Designing a minibinder for an Acetobacter indonesiensis transcriptional regulator

The starting design is a 71-residue minibinder that lays its third strand alongside a strand of the target, a transcriptional regulator from Acetobacter indonesiensis, and rests its helix on a neighbouring patch rich in methionine. Every structure and binding outcome here is a prediction drawn from a computed model of the interface, and none is measured.

Target sequence: MDQKLDQIDRSILRALQQDASLSQRDLAERVGMSQNACWRRLQALRATGVLQGETARINRAATELDLTVFVLIKTRHHAQDWLNNFKKIILSIPNIVDFYRIAGEYDYMLKIVARDMNAFDAIYRQMIEKIDIDTVTSYMAMEAIADNRPLPL

Starting design: GPPKTVEVELEITIDDEEIRIRIVVREPHAEMVFGLTVDRRDPDARRKIDRLFRLAGKGIEFALARLAAEQ

Folding the sequences together gives this model.
Amino acid sequence: MDQKLDQIDRSILRALQQDASLSQRDLAERVGMSQNACWRRLQALRATGVLQGETARINRAATELDLTVFVLIKTRHHAQDWLNNFKKIILSIPNIVDFYRIAGEYDYMLKIVARDMNAFDAIYRQMIEKIDIDTVTSYMAMEAIADNRPLPL
Amino acid sequence: GPPKTVEVELEITIDDEEIRIRIVVREPHAEMVFGLTVDRRDPDARRKIDRLFRLAGKGIEFALARLAAEQ
């Protein structure tokens, strides 16, 4: 059942995107509602899967993951079992932080983060050894001007 | 069939305001694209350009290593 988000739901989600460490009391206060009403809304958002949990925001400059690469992949004919294996392999590589199926000349786009070109090359070789890929085009990100911005609710 | 090659394309465009550099390293089934535009008066221009060429140099090194391993 697909329920449309109302403005109260959006206000709760916006507050959590800014600071997920807010207590239920502080969250309710910030959005202008009672703690009980806020709690019920949170439970509904979790139960429907709209709110999928919390994660930490990390200052990327401090992590030494200094290289970002956008990888465009063109594959040959797709049987379902090949596609399932492809997805399994890609999702097993923790350096692949985004994975999209796209329309156009390429079939998939990956965002890969790595310490350096040595690490990226190791990931690349791991992929091409296990997956029959037609073409791979890699664009090296020279600067991350903005990354992982909050959803515009 | 055709010989296996690593091709490197380098384009540098310089005008009064900026330097634009594009390096493409091509293998039979893959390519890596390294690109940069810097203002000519940017005090960090040399550092940015040096990094671009270091990354591209590593790309070429690994492409050649992959080609050598196939032969």

Binder His29, Glu31 and Val33 form a ladder of backbone hydrogen bonds with target Val136, Ser138 and Met140. Binder Met32, Phe34, Leu52 and Leu55 together cover target Met117, Met140 and Met142. Farther along the helix, binder Phe62 lies against target Met117, Asn118 and Asp121, and binder Arg66 forms a salt bridge with that aspartate. Each mutant is made from the best design so far, called the working design, and compared with it.

1. Q: Would ordering A30K, G35A and L55M give me a better binder than I have now? A: No, a worse one is predicted. In the working design, binder Ala30 sits against target Tyr124 and Val136, binder Gly35 grazes target Met142, and binder Leu55 meets target Leu67, Met117 and Met142. The mutant cannot be placed reliably on the target, so its contacts are unknown.

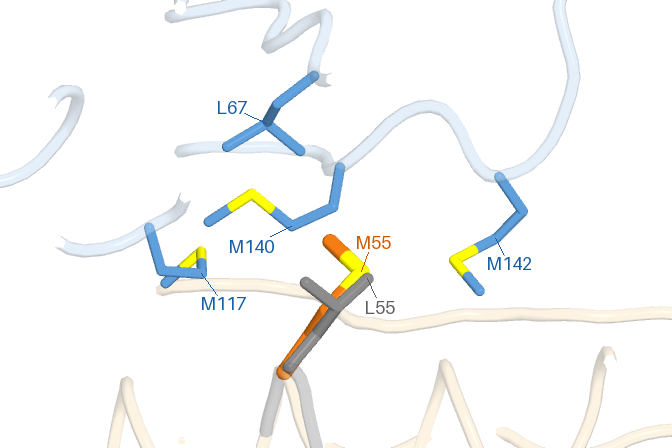
Binder L55M near target Leu67, Met117, Met140 and Met142, with the old side chain gray, the new one orange and the target residues blue. Each close-up shows one of several predicted models, with close polar atoms joined by dashes; only those that persist from model to model count as bonds in the text.

2. Q: What do E31D, M32A, R51A and F62A do to predicted affinity? A: They lower it. Binder Glu31 and Arg51 start out hydrogen bonded to target Thr137 and the Asp66 backbone, while binder Met32 and Phe62 cover target methionines. All four side chains become shorter, plausibly costing reach and buried surface, but there is no trustworthy model of the new complex to confirm this.

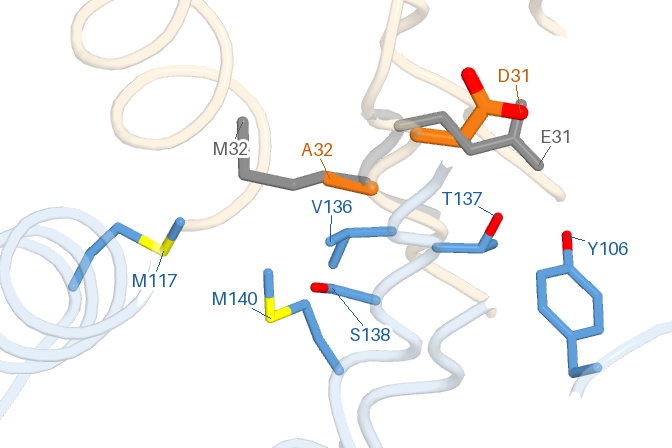
Binder E31D and M32A with target Met117, Val136, Thr137, Ser138 and Met140.

3. Q: Relative to the working design, is the E31S, R51Y, L55I and F62L mutant a tighter or a looser binder? A: Neither; predicted affinity is about the same. Binder Ser31 keeps the backbone pairing but loses the hydrogen bond to target Thr137, and binder Tyr51 trades the bond to target Asp66 for contact with Met142. Binder Ile55 only skims the methionines, and binder Leu62 misses target Asn118. Gains and losses may cancel, and the starting design stays.

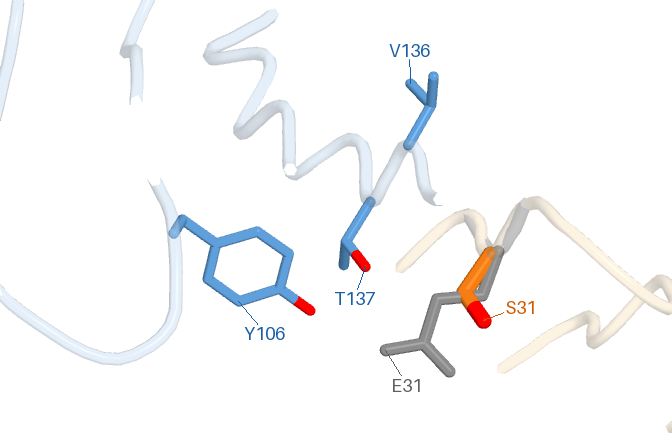
Binder E31S beside target Tyr106, Val136 and Thr137.

4. Q: Would A30S with F62L give me a better binder? A: Yes, a better one is predicted. Binder Ser30 stays against target Tyr124, though not Val136 in this model, and binder Leu62 keeps target Met117 and Asp121 while giving up Asn118. Leucine seems to supply enough nonpolar surface here, but the contacts do not explain the gain or assign it to either replacement. Both are carried forward.

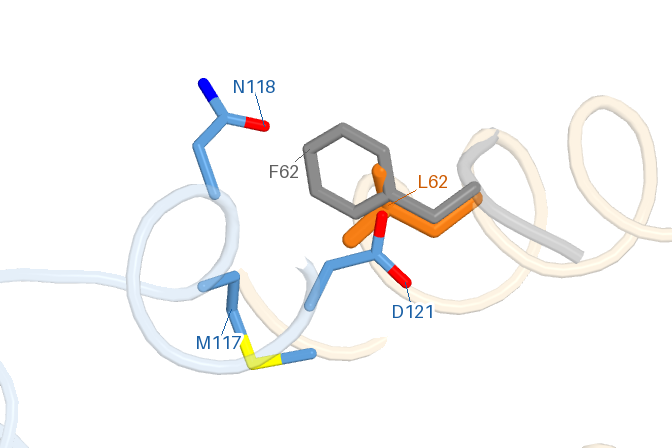
Binder F62L beside target Met117, Asn118 and Asp121.

5. Q: What does I60T do to affinity for the target? A: It raises the predicted affinity. Neither isoleucine nor threonine at this position in the binder helix makes steady contact with the target. Elsewhere, binder Arg51 gains a hydrogen bond to the backbone of target Met142, so the effect may be indirect, perhaps through how the helix settles. Thr60 joins the working design.

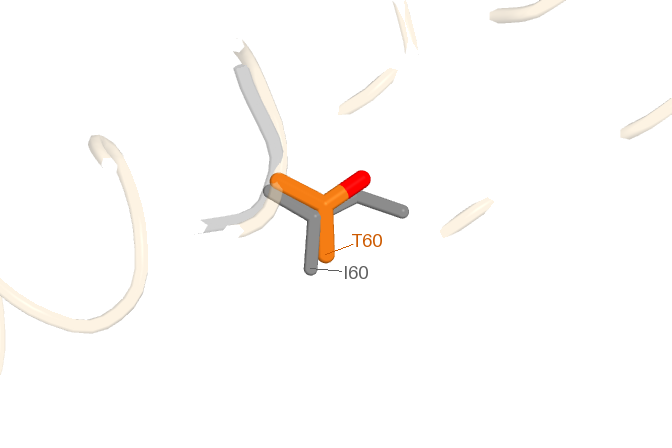
Binder I60T, with no target residue close enough to draw.

6. Q: Is the S30G, L52K and K58P mutant tighter or looser than the working design? A: Far looser, by prediction. In the working design's current model, binder Ser30 touches target Tyr124 and Val136, binder Leu52 touches target Met142, and binder Lys58 lies on target Met117 while hydrogen bonding to Asn118. The mutant finds no dependable placement. Glycine can loosen a strand, proline disrupts a helix, and lysine brings charge to a nonpolar contact, so any of them could contribute.

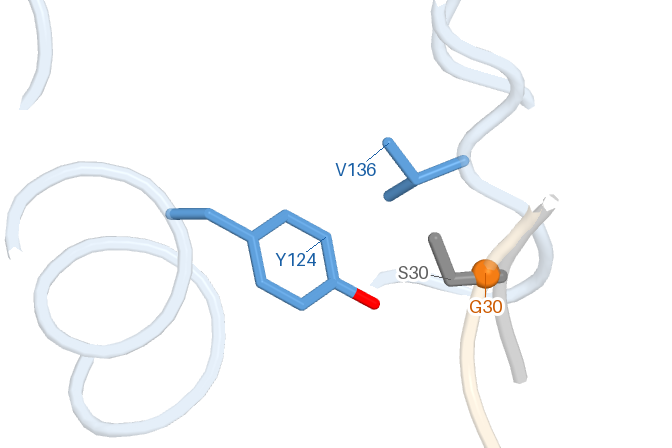
Binder S30G with target Tyr124 and Val136.

7. Q: Would ordering G35W give me a better binder? A: No, a far worse one is predicted. Like the glycine, binder Trp35 only brushes target Met142. Binder Arg51 and Lys58 lose their hydrogen bonds to target Met142 and Asn118, although other contacts appear, including binder Leu36 against target Met142. The large ring may disturb the fit around the strand while adding little interface of its own.

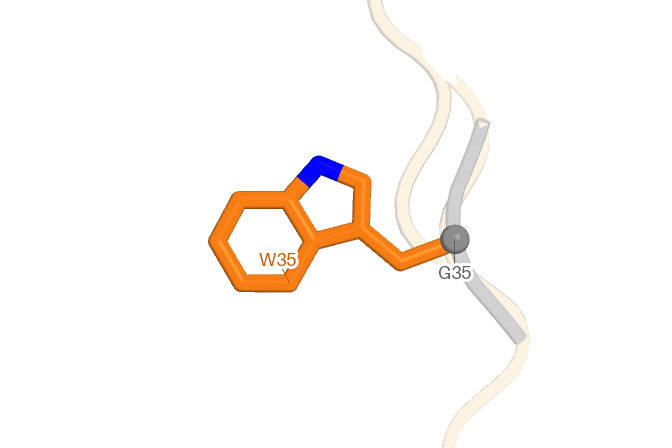
Binder G35W, with no target residue near enough to show.

8. Q: What do E27M, V33F, L52H and L55V do to affinity? A: They lower it sharply in the prediction. Binder Phe33 keeps the backbone pairing and spreads from target Tyr139 onto Thr137, while binder Met27 loses a faint contact with target Tyr124. Binder His52 and Val55 retain their methionine partners, but binder Lys58 loses its bond to target Asn118. Touching the same residues evidently need not mean fitting them as well.

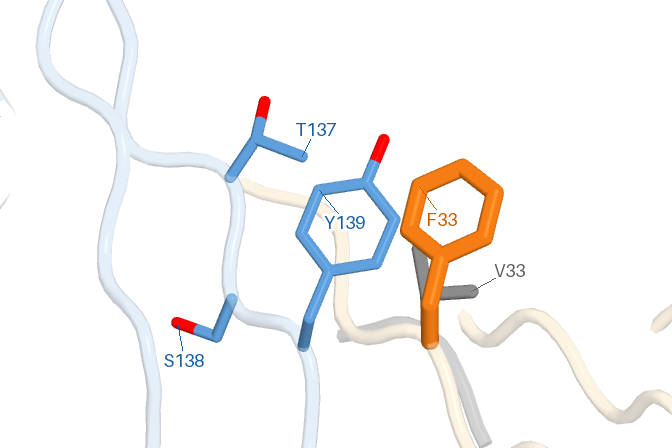
Binder V33F beside target Thr137, Ser138 and Tyr139.

9. Q: Relative to the working design, does the L55E and L62F mutant bind more tightly or more loosely? A: More loosely, as modelled. Binder Phe62 regains target Asn118, while binder Lys58 loses its hydrogen bond to that residue. Binder Glu55 keeps target Met117 but leaves Met142, which binder Arg51 now rests against. A carboxylate among methionines is probably costly to bury, though the restored phenylalanine may share the blame.

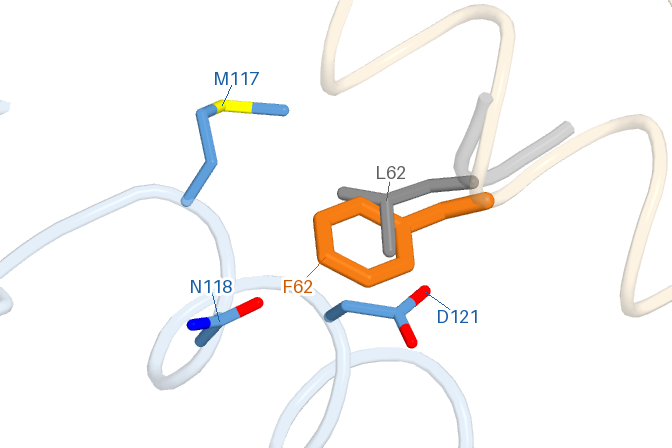
Binder L62F beside target Met117, Asn118 and Asp121.

10. Q: Would E31K, V33Y, K48A and K58Q improve on the binder I have? A: No, predicted binding is much worse. The backbone ladder holds, and binder Tyr33 reaches target Thr137 as well as Tyr139. However, binder Lys31 and Gln58 lack the old hydrogen bonds to target Thr137 and Asn118, and binder Ala48 loses a glancing contact with target Glu143. An aromatic at binder position 33 again accompanies a large loss, though it is not tested alone.

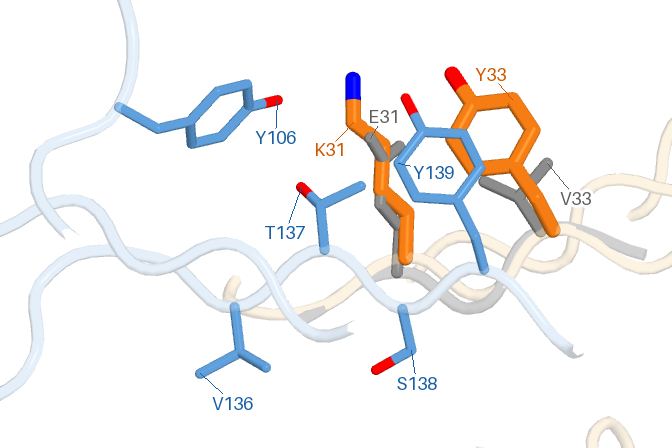
Binder E31K and V33Y with target Tyr106, Val136, Thr137, Ser138 and Tyr139.

11. Q: What happens to affinity with R51Q, L52F and L62A? A: It is predicted to fall. Binder Gln51 loses the bond to the backbone of target Met142, although binder Phe52 still touches that residue. Binder Ala62 keeps target Asp121 but no longer reaches Met117. A new hydrogen bond from binder Ser30 to target Tyr124 apparently cannot make up for these losses.

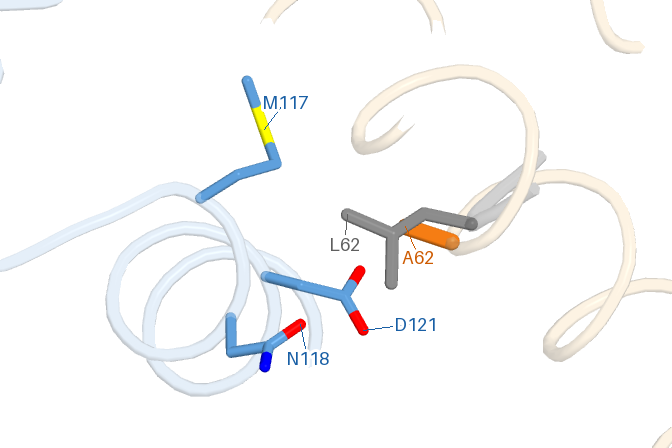
Binder L62A beside target Met117, Asn118 and Asp121.

12. Q: Is the V33K, L52F and R66K mutant a tighter or a looser binder? A: Looser, by prediction. Binder Lys33 adds contact with target Thr137 and a hydrogen bond to Tyr139, binder Phe52 stays on target Met142, and binder Lys66 preserves the salt bridge to target Asp121. The visible losses lie elsewhere: binder Leu55 leaves target Met117, and binder Lys58 releases target Asn118. The helix may therefore sit less well.

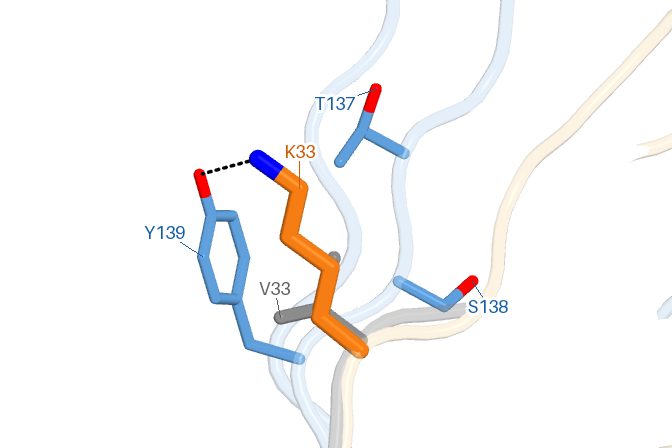
Binder V33K beside target Thr137, Ser138 and Tyr139.

13. Q: Would ordering F34M with G35D give me a better binder? A: No, a worse one is expected. Binder Phe34 spans target Met117 and Met140, whereas its replacement touches Met140 and Met142, and binder Met32 picks up target Met117. Binder Asp35 hardly meets the target, and binder Arg51 loses its bond to target Met142. Either removing the ring or placing a charge near the methionines could be responsible.

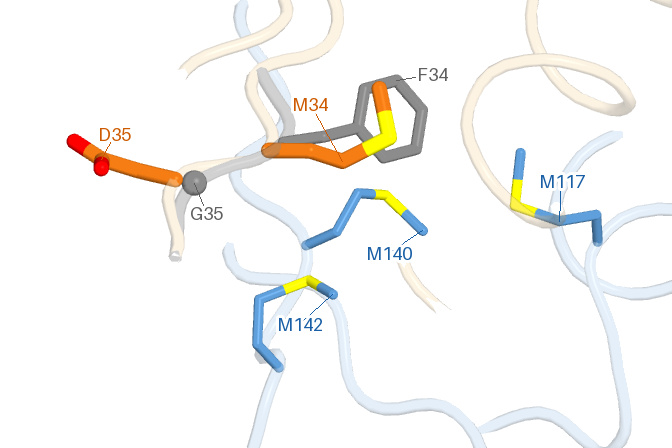
Binder F34M and G35D with target Met117, Met140 and Met142.

14. Q: What does V33A do to affinity for the target? A: It greatly lowers the computed affinity. Binder Ala33 still pairs with target Ser138 and Met140 and touches Tyr139, but binder Glu31 loses its hydrogen bond to target Thr137. This lone replacement shows that the side chain matters even when backbone bonds survive. Valine's branched shape favors a strand and probably covers the target tyrosine better than a methyl group can.

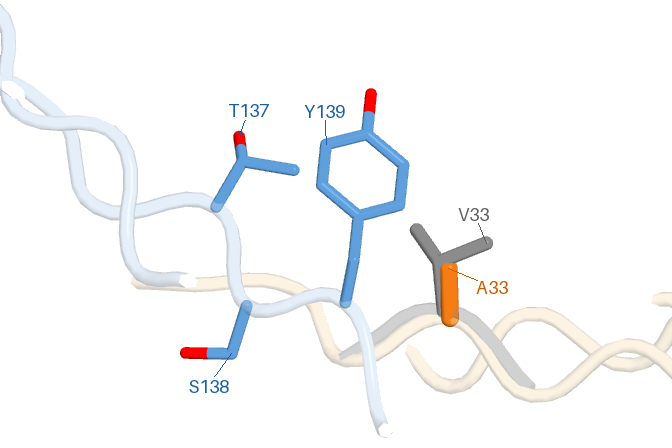
Binder V33A beside target Thr137, Ser138 and Tyr139.

15. Q: Relative to the working design, is the E31Q, V33I, R41K and G59Y mutant tighter or looser? A: Tighter, by prediction. Binder Gln31 and Ile33 preserve the strand contacts, and binder Lys41 lies in a loop off the interface. Binder Tyr59 rests on target Met117, which glycine only grazes, and binder Met32 gains target Val69, Phe120 and Ser138. Fuller packing plausibly outweighs the lost hydrogen bonds to target Met142 and Asn118, though no single replacement can claim the credit. All four are carried forward.

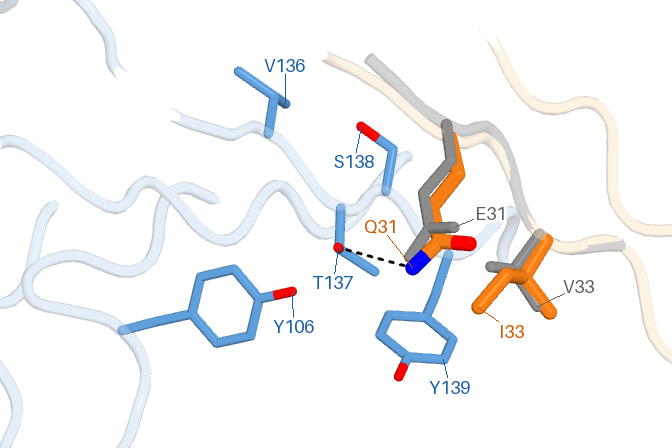
Binder E31Q and V33I with target Tyr106, Val136, Thr137, Ser138 and Tyr139.

16. Q: Would L62N, A65D and R66Y give me a better binder than I have now? A: No, a far worse one is predicted. Binder Asn62 exchanges contact with target Met117 for a hydrogen bond to Asn118, and binder Asp65 loses a light touch on target Arg125. Binder Tyr66 keeps target Arg125 but loses Tyr124 and the salt bridge to Asp121. A new bridge from binder Glu27 to target Arg125 seems poor compensation.

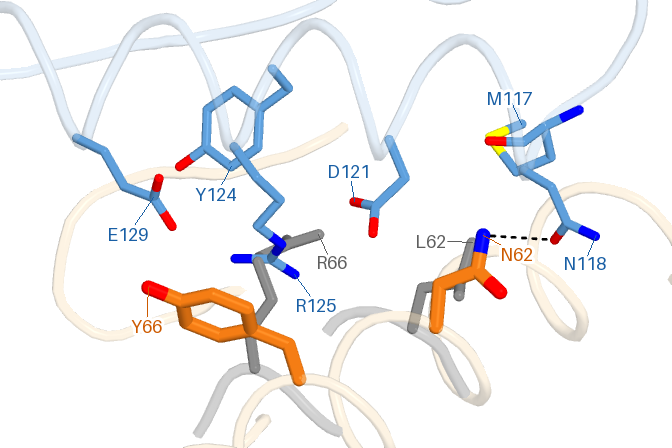
Binder L62N and R66Y with target Met117, Asn118, Asp121, Tyr124 and Arg125.

17. Q: What does D39S do to predicted affinity? A: It leaves it essentially unchanged. Binder position 39 lies on the third strand beyond the paired stretch, and neither side chain holds a contact with the target. The working design keeps Asp39.

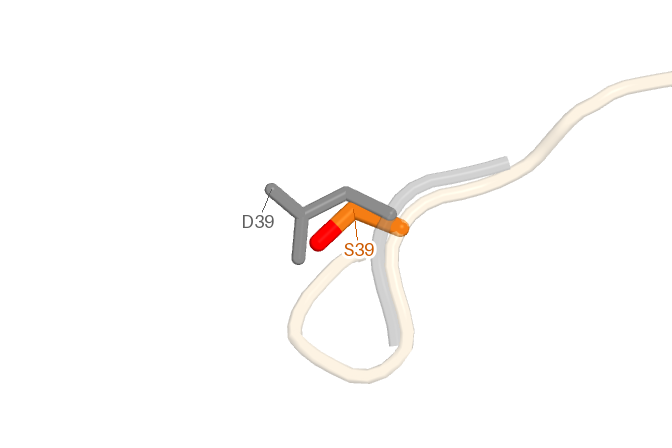
Binder D39S, with no target residue close enough to draw.

18. Q: Is the A65T and R66D mutant tighter or looser than the working design? A: Looser, as modelled. Binder Thr65 makes no lasting target contact. Binder Asp66 forms a salt bridge with target Arg125, as does binder Glu27, but it also puts negative charge beside target Asp121 and leaves Tyr124. Turning an attraction into a repulsion is a likely cost.

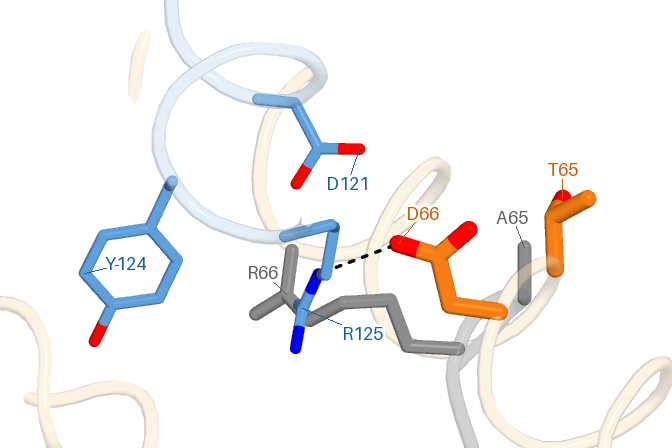
Binder R66D and A65T with target Asp121, Tyr124 and Arg125.

19. Q: Would ordering T5G, R40K and E70A give me a better binder? A: Yes, a better one is predicted. Binder positions 5 and 40 lie in loops and position 70 near the helix end, and none has a steady target contact before or after. The contacts do not explain this gain. All three replacements are kept.

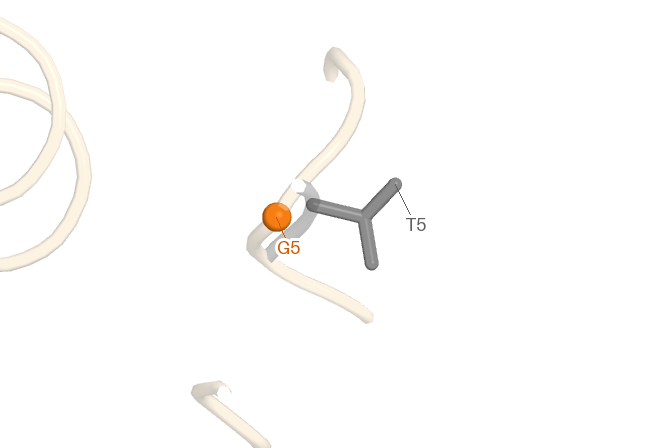
Binder T5G, with no target residue near enough to show.

The best design overall is mutant 19, which carries T5G, A30S, E31Q, V33I, R40K, R41K, G59Y, I60T, F62L and E70A. It is predicted to bind far better than the starting design, and its interface is modelled with confidence.

Final design: GPPKGVEVELEITIDDEEIRIRIVVREPHSQMIFGLTVDKKDPDARRKIDRLFRLAGKYTELALARLAAAQ

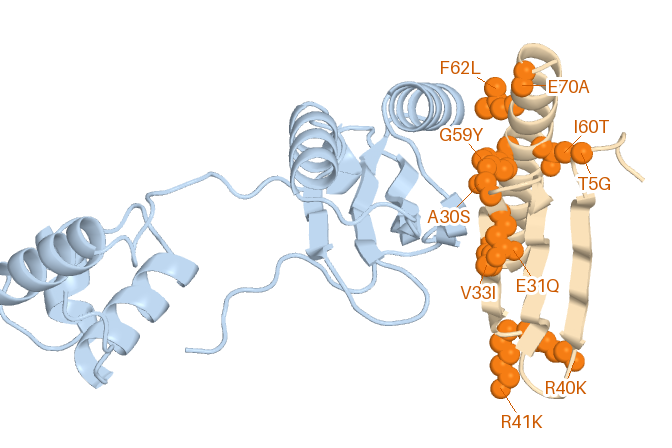
The whole final complex, with the target pale blue, the binder pale orange and the side chains that differ from the start as orange spheres.

What does this target want from a binder? The predictions favor a strand whose backbone pairs with target Val136, Ser138 and Met140. At binder position 33 they favor a branched nonpolar residue, valine or isoleucine, against target Tyr139. Alanine alone is very costly there, and mutants carrying aromatics or lysine also fall behind. Glutamine or glutamate at binder position 31 can hydrogen bond to target Thr137, although a mutant with serine holds level. Glycine is the safest choice at binder position 35, where tryptophan alone causes a large predicted loss.

The predictions also favor a largely nonpolar cover over target Met117, Met140 and Met142, supplied by binder Met32, Phe34, Leu52, Leu55, Tyr59 and Leu62. At its edge, binder Arg66 pairs with target Asp121 and lies against Tyr124 and Arg125. The models argue against putting charge into that cover, trimming it to alanine, placing proline in the helix or replacing binder Arg66, though these lessons come from combined replacements. Extra hydrogen bonds and salt bridges do not reliably improve predicted binding, while a replacement off the interface, such as I60T, can.